Redesigning a nanobody against a DUF559 domain-containing protein

The target, a DUF559 domain-containing protein from Gammaproteobacteria: MTKIYNQKRTKSLRSQLRANMTDPERRLWRYLRKNQLGVKVRRQFGIGRYIVDFYCPAKRLVIEVDGDSHYTEEGMAYDQVRDQYMASLGICVMRFTNQQVMQEMEGVVDVIAAELKK

The starting nanobody, numbered sequentially along its chain: QVQLQESGGGLVQPGGSLRLSCAASGFTFSLYNMGWFRQAPGKEREFVAASDSARGRTNYADSVKGRFTISTDNAKNTVYLQMNSLNSGDTAVYYCAAGGINFIVTKKPENVNYWGQGTQVTVSS

In silico complex, binder last:
Amino acid sequence: MTKIYNQKRTKSLRSQLRANMTDPERRLWRYLRKNQLGVKVRRQFGIGRYIVDFYCPAKRLVIEVDGDSHYTEEGMAYDQVRDQYMASLGICVMRFTNQQVMQEMEGVVDVIAAELKK
Amino acid sequence: QVQLQESGGGLVQPGGSLRLSCAASGFTFSLYNMGWFRQAPGKEREFVAASDSARGRTNYADSVKGRFTISTDNAKNTVYLQMNSLNSGDTAVYYCAAGGINFIVTKKPENVNYWGQGTQVTVSS
Repeated sequence: MTKIYNQKRTKSLRSQLRANMTDPERRLWRYLRKNQLGVKVRRQFGIGRYIVDFYCPAKRLVIEVDGDSHYTEEGMAYDQVRDQYMASLGICVMRFTNQQVMQEMEGVVDVIAAELKK
Repeated sequence: QVQLQESGGGLVQPGGSLRLSCAASGFTFSLYNMGWFRQAPGKEREFVAASDSARGRTNYADSVKGRFTISTDNAKNTVYLQMNSLNSGDTAVYYCAAGGINFIVTKKPENVNYWGQGTQVTVSS
């Protein structure tokens, strides 16, 4: 059986990313950590060749905070390939902009909580 | 309290058009995905269309592609469904839906977080 989660090839980068979270990621993590929304959420988690910002194993849900570059044609095409890979594993992906996290945190947490209650 | 209120349903002749509206309150509209499902008598509620706010994309059931257009107005917290070239197979109660990503991916009603009360659309000659 091929290992899918937290593969060795991403270990060093996963550790580096956890040590150097962006400010929006740190702010969102304050609400996701410690099972505050009723389920365990992991940060900078490996799925296949990808490293995702946050992952809830129990609900098979990825949560990502994306910068504006993801809304270019190249960024959106990459995200679609990544989303299709996640979908093949039964994993859904929620995405939020840095601005949404920094300026609309209450709404961001609300919609995440609603998704996790399913 | 979350509320979704549909309007714009009615009786229309085959080939005609209707525009449905759904006004939303009780949540941050721009952060939720909005969509439409429909239910004909004796049938299961089925996916019609959704607007994926994070990706700026729309999704349609095959039976309505090219005829229906979903859109949103964030200033009015309203989602619309423009329905053109209507036929008898479109007769149903249409429900506004709100949720995260799961209902768009699965197209299943059990993955919707919030529902409206429904508005009747009847296509008859």

All structures and binding outcomes here are computer predictions, not measurements.

Would p.Phe27Pro + p.Thr28Ser make the nanobody a better binder? Prediction: probably, yes. In CDR1, Ser28 settles against the target's Gly107, which threonine only grazed, while position 27 has no stable contact before or after. Proline may stiffen the loop, but the two effects cannot be separated. This design becomes the parent, the basis for the next step.

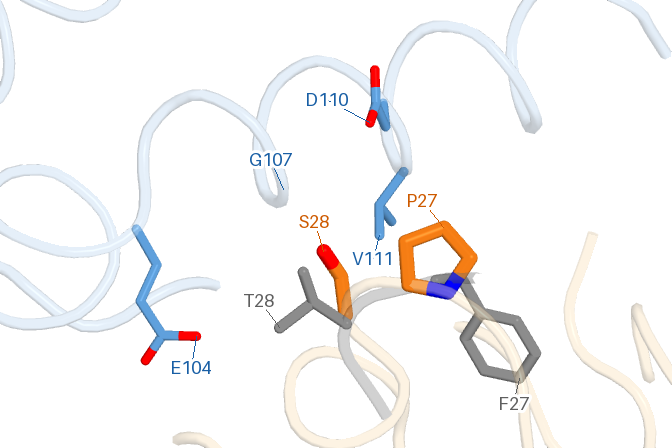
Close-up of p.Phe27Pro + p.Thr28Ser near Gly107 and Val111, with old side chains gray, new ones orange and target residues blue. Only one of the repeated predictions is pictured each time, with dashes for its possible hydrogen bonds; a bond that most other predictions lack is treated as absent in the text.

Is p.Phe103Tyr likely to hurt the interaction? Prediction: no, it should help. Neither ring makes a lasting target contact from this CDR3 position, so the benefit seems indirect. The pose shifts: the binder's Leu31, Ala54 and Arg55 gain contacts with the target's Glu104, Phe96 and His70, respectively. Meanwhile, Ser28 leaves the target's Gly107 and Ile101 leaves its Val93. Tyr103 is kept.

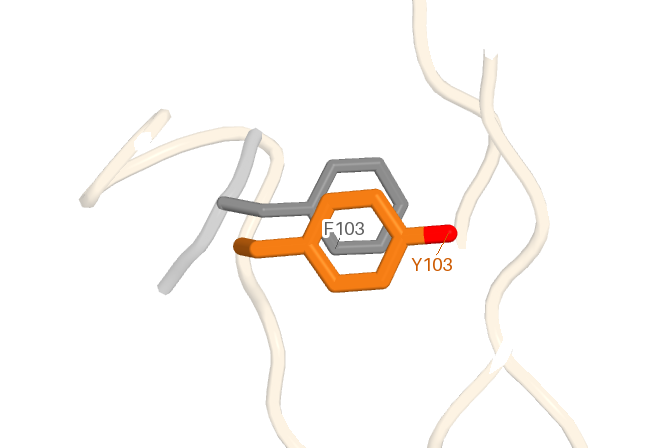
Close-up of p.Phe103Tyr, with no target residue near enough to draw.

Would p.Gly100Ala + p.Val105Gly bind any differently from the parent? Prediction: yes, more strongly. In CDR3, Ala100 rests against the target's Glu115, where glycine made a backbone hydrogen bond. Gly105 gives up valine's contacts with the target's Asp83 and Gln84. These contacts do not readily explain the gain, but both replacements carry forward.

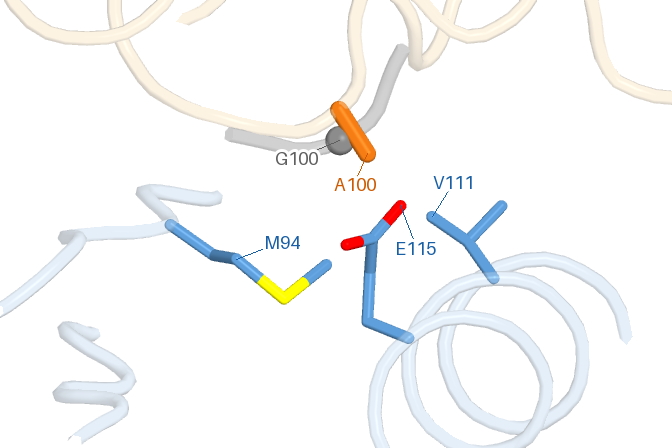
Close-up of p.Gly100Ala beside the target's Met94, Val111 and Glu115.

How would p.Asn113Arg affect binding? Prediction: it is impaired. Asn113 in CDR3 hydrogen-bonds to the target's Glu115. Arginine could in principle pair with that acid, yet it only brushes Ala114, Glu115 and Lys118. The shorter amide seems better placed, and Asn113 stays.

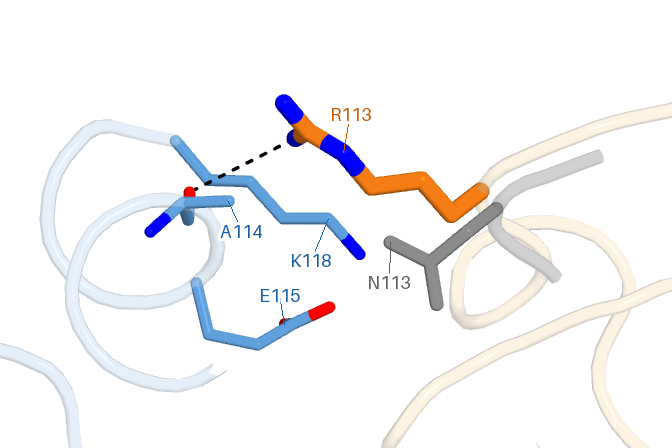
Close-up of p.Asn113Arg with the target's Ala114, Glu115 and Lys118.

Where does p.Ala100Leu + p.Asn102Leu land relative to the parent? Prediction: far below it. Leu100 moves from the target's Glu115 to Met94 and Val111. Leu102 loses asparagine's hydrogen bond to the target's Asp83 and its backbone pairing with Val93, on a strand. The binder's Arg55 also loses a salt bridge to the target's Asp79. The added bulk may pull CDR3 off that strand, though either leucine could be responsible. Neither is kept.

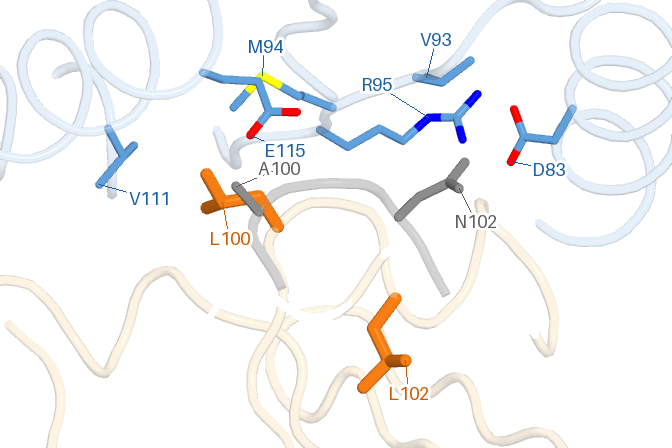
Close-up of p.Ala100Leu + p.Asn102Leu with the target's Asp83, Val93, Met94 and Val111.

Would p.Asn102Gly + p.Ile104Asn improve the binder? Prediction: probably not; it looks unchanged. Gly102 loses the bond to the target's Asp83 but preserves the backbone pairing with Val93, which may matter more. Asn104 trades isoleucine's hold on the target's Asp83 and Gln84 for a faint touch of Ala87. A new salt bridge from the binder's Arg57 to that same Asp83 may compensate. The parent stands.

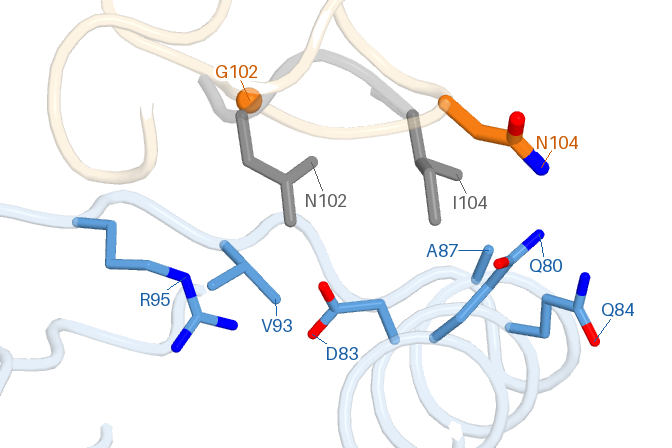
Close-up of p.Asn102Gly + p.Ile104Asn near the target's Asp83, Gln84, Ala87 and Val93.

Is p.Tyr32Phe + p.Ala54Leu likely to harm the interaction? Prediction: yes, it probably does. Phe32 in CDR1 meets the target's Val111 just as tyrosine did. In CDR2, Leu54 stays on the target's Arg95 but exchanges Phe96 for Thr97, and the binder's Ala100 slips off the target's Glu115. Leucine may be too large here, although the missing hydroxyl at 32 could also count. Both are dropped.

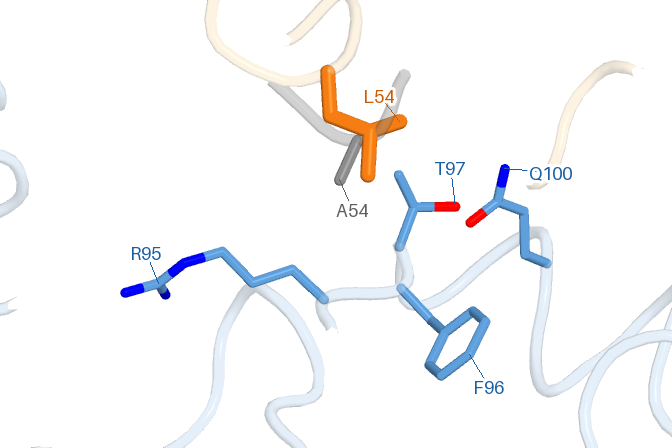
Close-up of p.Ala54Leu against the target's Arg95, Phe96 and Thr97.

Would p.Ile104Leu change how well the nanobody binds? Prediction: no, hardly at all. Leucine still lies against the target's Asp83, though no longer Gln84. This helical surface seems to accept either isomer, and the parent retains isoleucine.

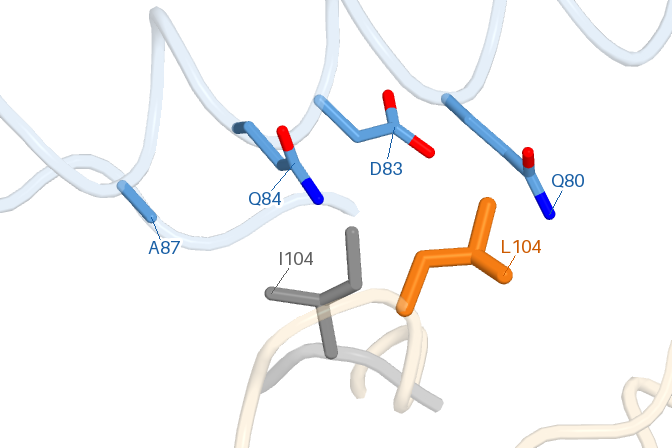
Close-up of p.Ile104Leu beside the target's Asp83 and Gln84.

What is the binding outcome of p.Ala54Val + p.Lys108Arg? Prediction: essentially unchanged. Val54 adds the target's Asp66 and Thr97 to alanine's contacts with Arg95 and Phe96, while position 108 in CDR3 has no persistent partner with either side chain. Wider contact does not bring a predicted gain, so the parent remains.

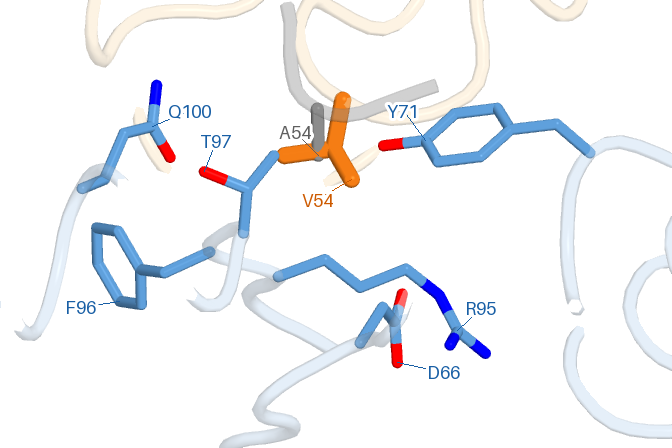
Close-up of p.Ala54Val with the target's Asp66, Arg95, Phe96 and Thr97.

How does p.Ala54Val + p.Arg57Met + p.Ile104Leu + p.Thr106Leu compare with the parent? Prediction: it lands above it. Arg57 in CDR2 only skimmed the target's Asp79 and Gln80, whereas methionine lies along both and Met76, its flexible, nonpolar chain plausibly suiting this helix face. Val54 meets the target's Tyr71, Arg95 and Thr97, and Leu104 extends to its Ala87. Position 106 stays out of steady contact, and the binder's Asn102 loses its bond to the target's Asp83. Since Val54 and Leu104 appeared in neutral steps, Met57 is a plausible contributor, but it is never tested alone. All four enter the parent.

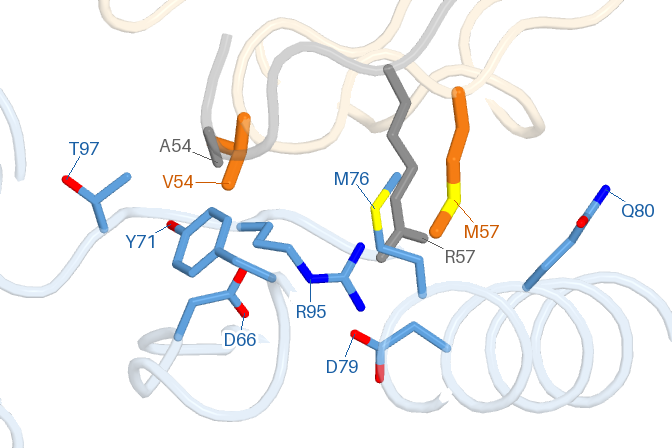
Close-up of p.Ala54Val + p.Arg57Met with the target's Tyr71, Met76, Asp79, Gln80 and Arg95.

Would p.Arg55Ala make the binder better? Prediction: probably not; it looks about the same. Arg55 in CDR2 forms salt bridges with the target's Asp66 and Asp79, hydrogen-bonds to His70 and leans on Tyr71. Alanine loses all of this and just grazes Met76. Arginine also sits near the target's positive Arg95, so repulsion may offset its bonds. Arg55 stays.

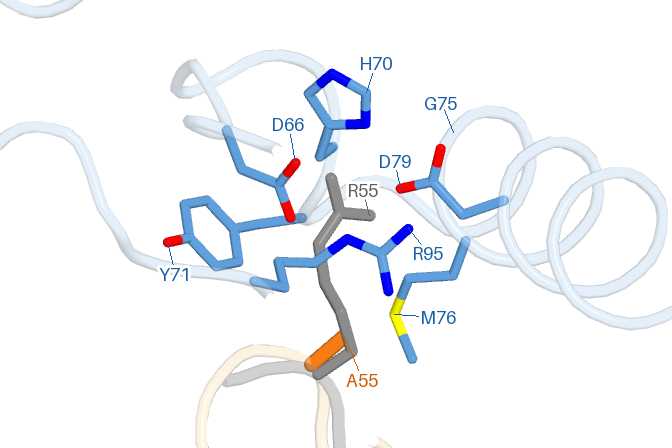
Close-up of p.Arg55Ala among the target's Asp66, His70, Asp79 and Arg95.

Might p.Ser28Arg + p.Ser30Val + p.Leu104Asn + p.Asn111Lys hurt the interaction? Prediction: yes, it likely does. In CDR1, Arg28 gains salt bridges to the target's Glu106 and Asp110, and Val30 a backbone hydrogen bond to its Gln100. In CDR3, position 111 remains peripheral, Asn104 loses leucine's snug fit on the target's Asp83, Gln84 and Ala87, and Ile101 leaves the target's Glu115. Lost packing may outweigh the new bonds, though Asn104 was tolerated in an earlier combination. None is adopted.

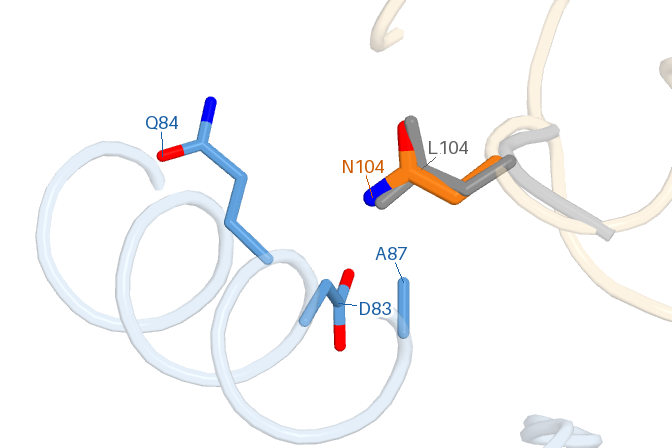
Close-up of p.Leu104Asn beside the target's Asp83, Gln84 and Ala87.

Would p.Leu31Gln + p.Tyr32Trp + p.Val54Phe + p.Arg55Pro bind differently from the parent? Prediction: yes, far more weakly. Gln31 keeps leucine's neighbors and adds hydrogen bonds to the target's Gln100 and Glu104, but puts a polar group against its greasy Phe96, Val108 and Val111. Trp32 still meets that Val111. Phe54 loses the target's Thr97, and Pro55 exchanges arginine's network for contact with its Met76. The binder's Asn113 also loses its bond to the target's Glu115. A buried amide, bulkier rings or a constrained CDR2 could each contribute, and all four are discarded.

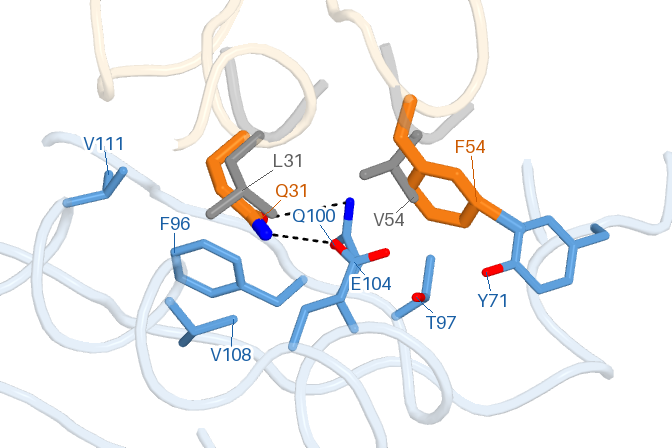
Close-up of p.Leu31Gln + p.Val54Phe with the target's Tyr71, Phe96, Gln100 and Val111.

What does p.Val54Thr do to binding? Prediction: it is about unchanged. Threonine, shaped like valine but polar, retains only the target's Thr97. The binder's Arg55 next door lets go of the target's Asp66 and His70 and pairs with Asp83, suggesting that this loop has alternative arrangements. Val54 is retained.

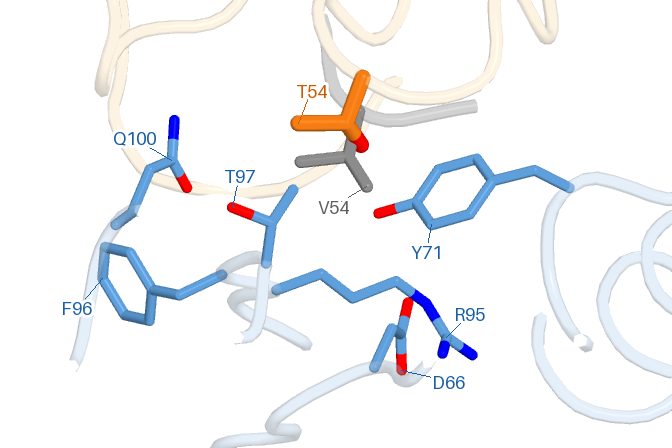
Close-up of p.Val54Thr near the target's Tyr71, Arg95 and Thr97.

Where does p.Arg55Lys + p.Asn102Tyr fall relative to the parent? Prediction: below it. Lys55 touches the target's Tyr71 and Met76 without arginine's salt bridges or hydrogen bonds. Tyr102 keeps the backbone pairing with the target's Val93 and reaches its Asp83, while the binder's Val54, Met57 and Tyr103 each lose a contact. Because alanine was tolerated at 55, crowding by Tyr102 is a reasonable but unproven explanation. The parent is unchanged.

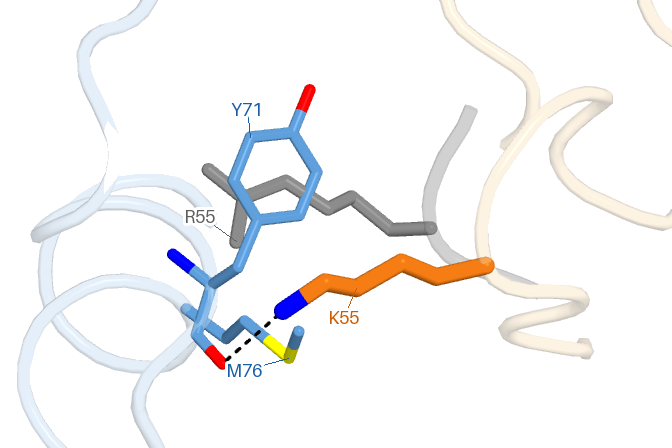
Close-up of p.Arg55Lys near the target's Tyr71 and Met76, with the old binder overlaid on the new pose.

The best design overall carries p.Phe27Pro + p.Thr28Ser + p.Ala54Val + p.Arg57Met + p.Gly100Ala + p.Phe103Tyr + p.Ile104Leu + p.Val105Gly + p.Thr106Leu. It is predicted to bind far better than the start, with a confidently modelled interface.

Its sequence: QVQLQESGGGLVQPGGSLRLSCAASGPSFSLYNMGWFRQAPGKEREFVAASDSVRGMTNYADSVKGRFTISTDNAKNTVYLQMNSLNSGDTAVYYCAAGAINYLGLKKPENVNYWGQGTQVTVSS

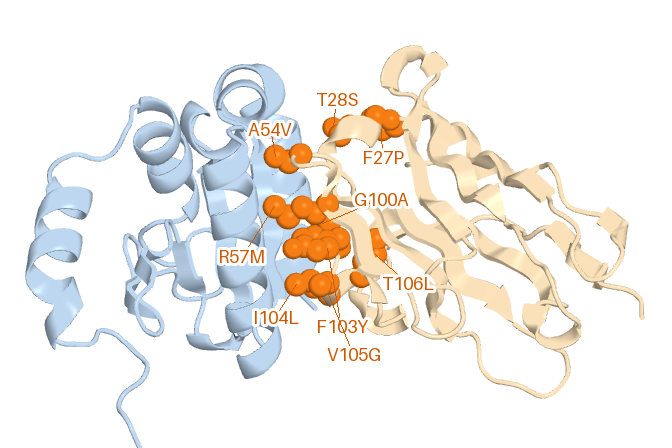
The final complex, with the target pale blue, the binder pale orange and the side chains that differ from the start as orange spheres.

What does this target want from a binder? In CDR1, the predictions favor leucine at 31 on the target's hydrophobic Phe96, Val108 and Val111, with Tyr32 alongside. In CDR2, they favor a compact residue at 54 and methionine at 57 along the target's Met76 helix. Arg55 makes many bonds but appears dispensable.

In CDR3, they favor alanine at 100, a small residue at 102 whose backbone pairs with the target's Val93, tyrosine at 103, and leucine or isoleucine at 104 against the target's Asp83 helix. Asn113 is preferred for its bond to the target's Glu115. They disfavor arginine at 113 and, on the evidence of combined replacements only, bulky side chains at 54, 100 and 102 or a polar one at 31. Extra salt bridges and hydrogen bonds are no guarantee of better predicted binding.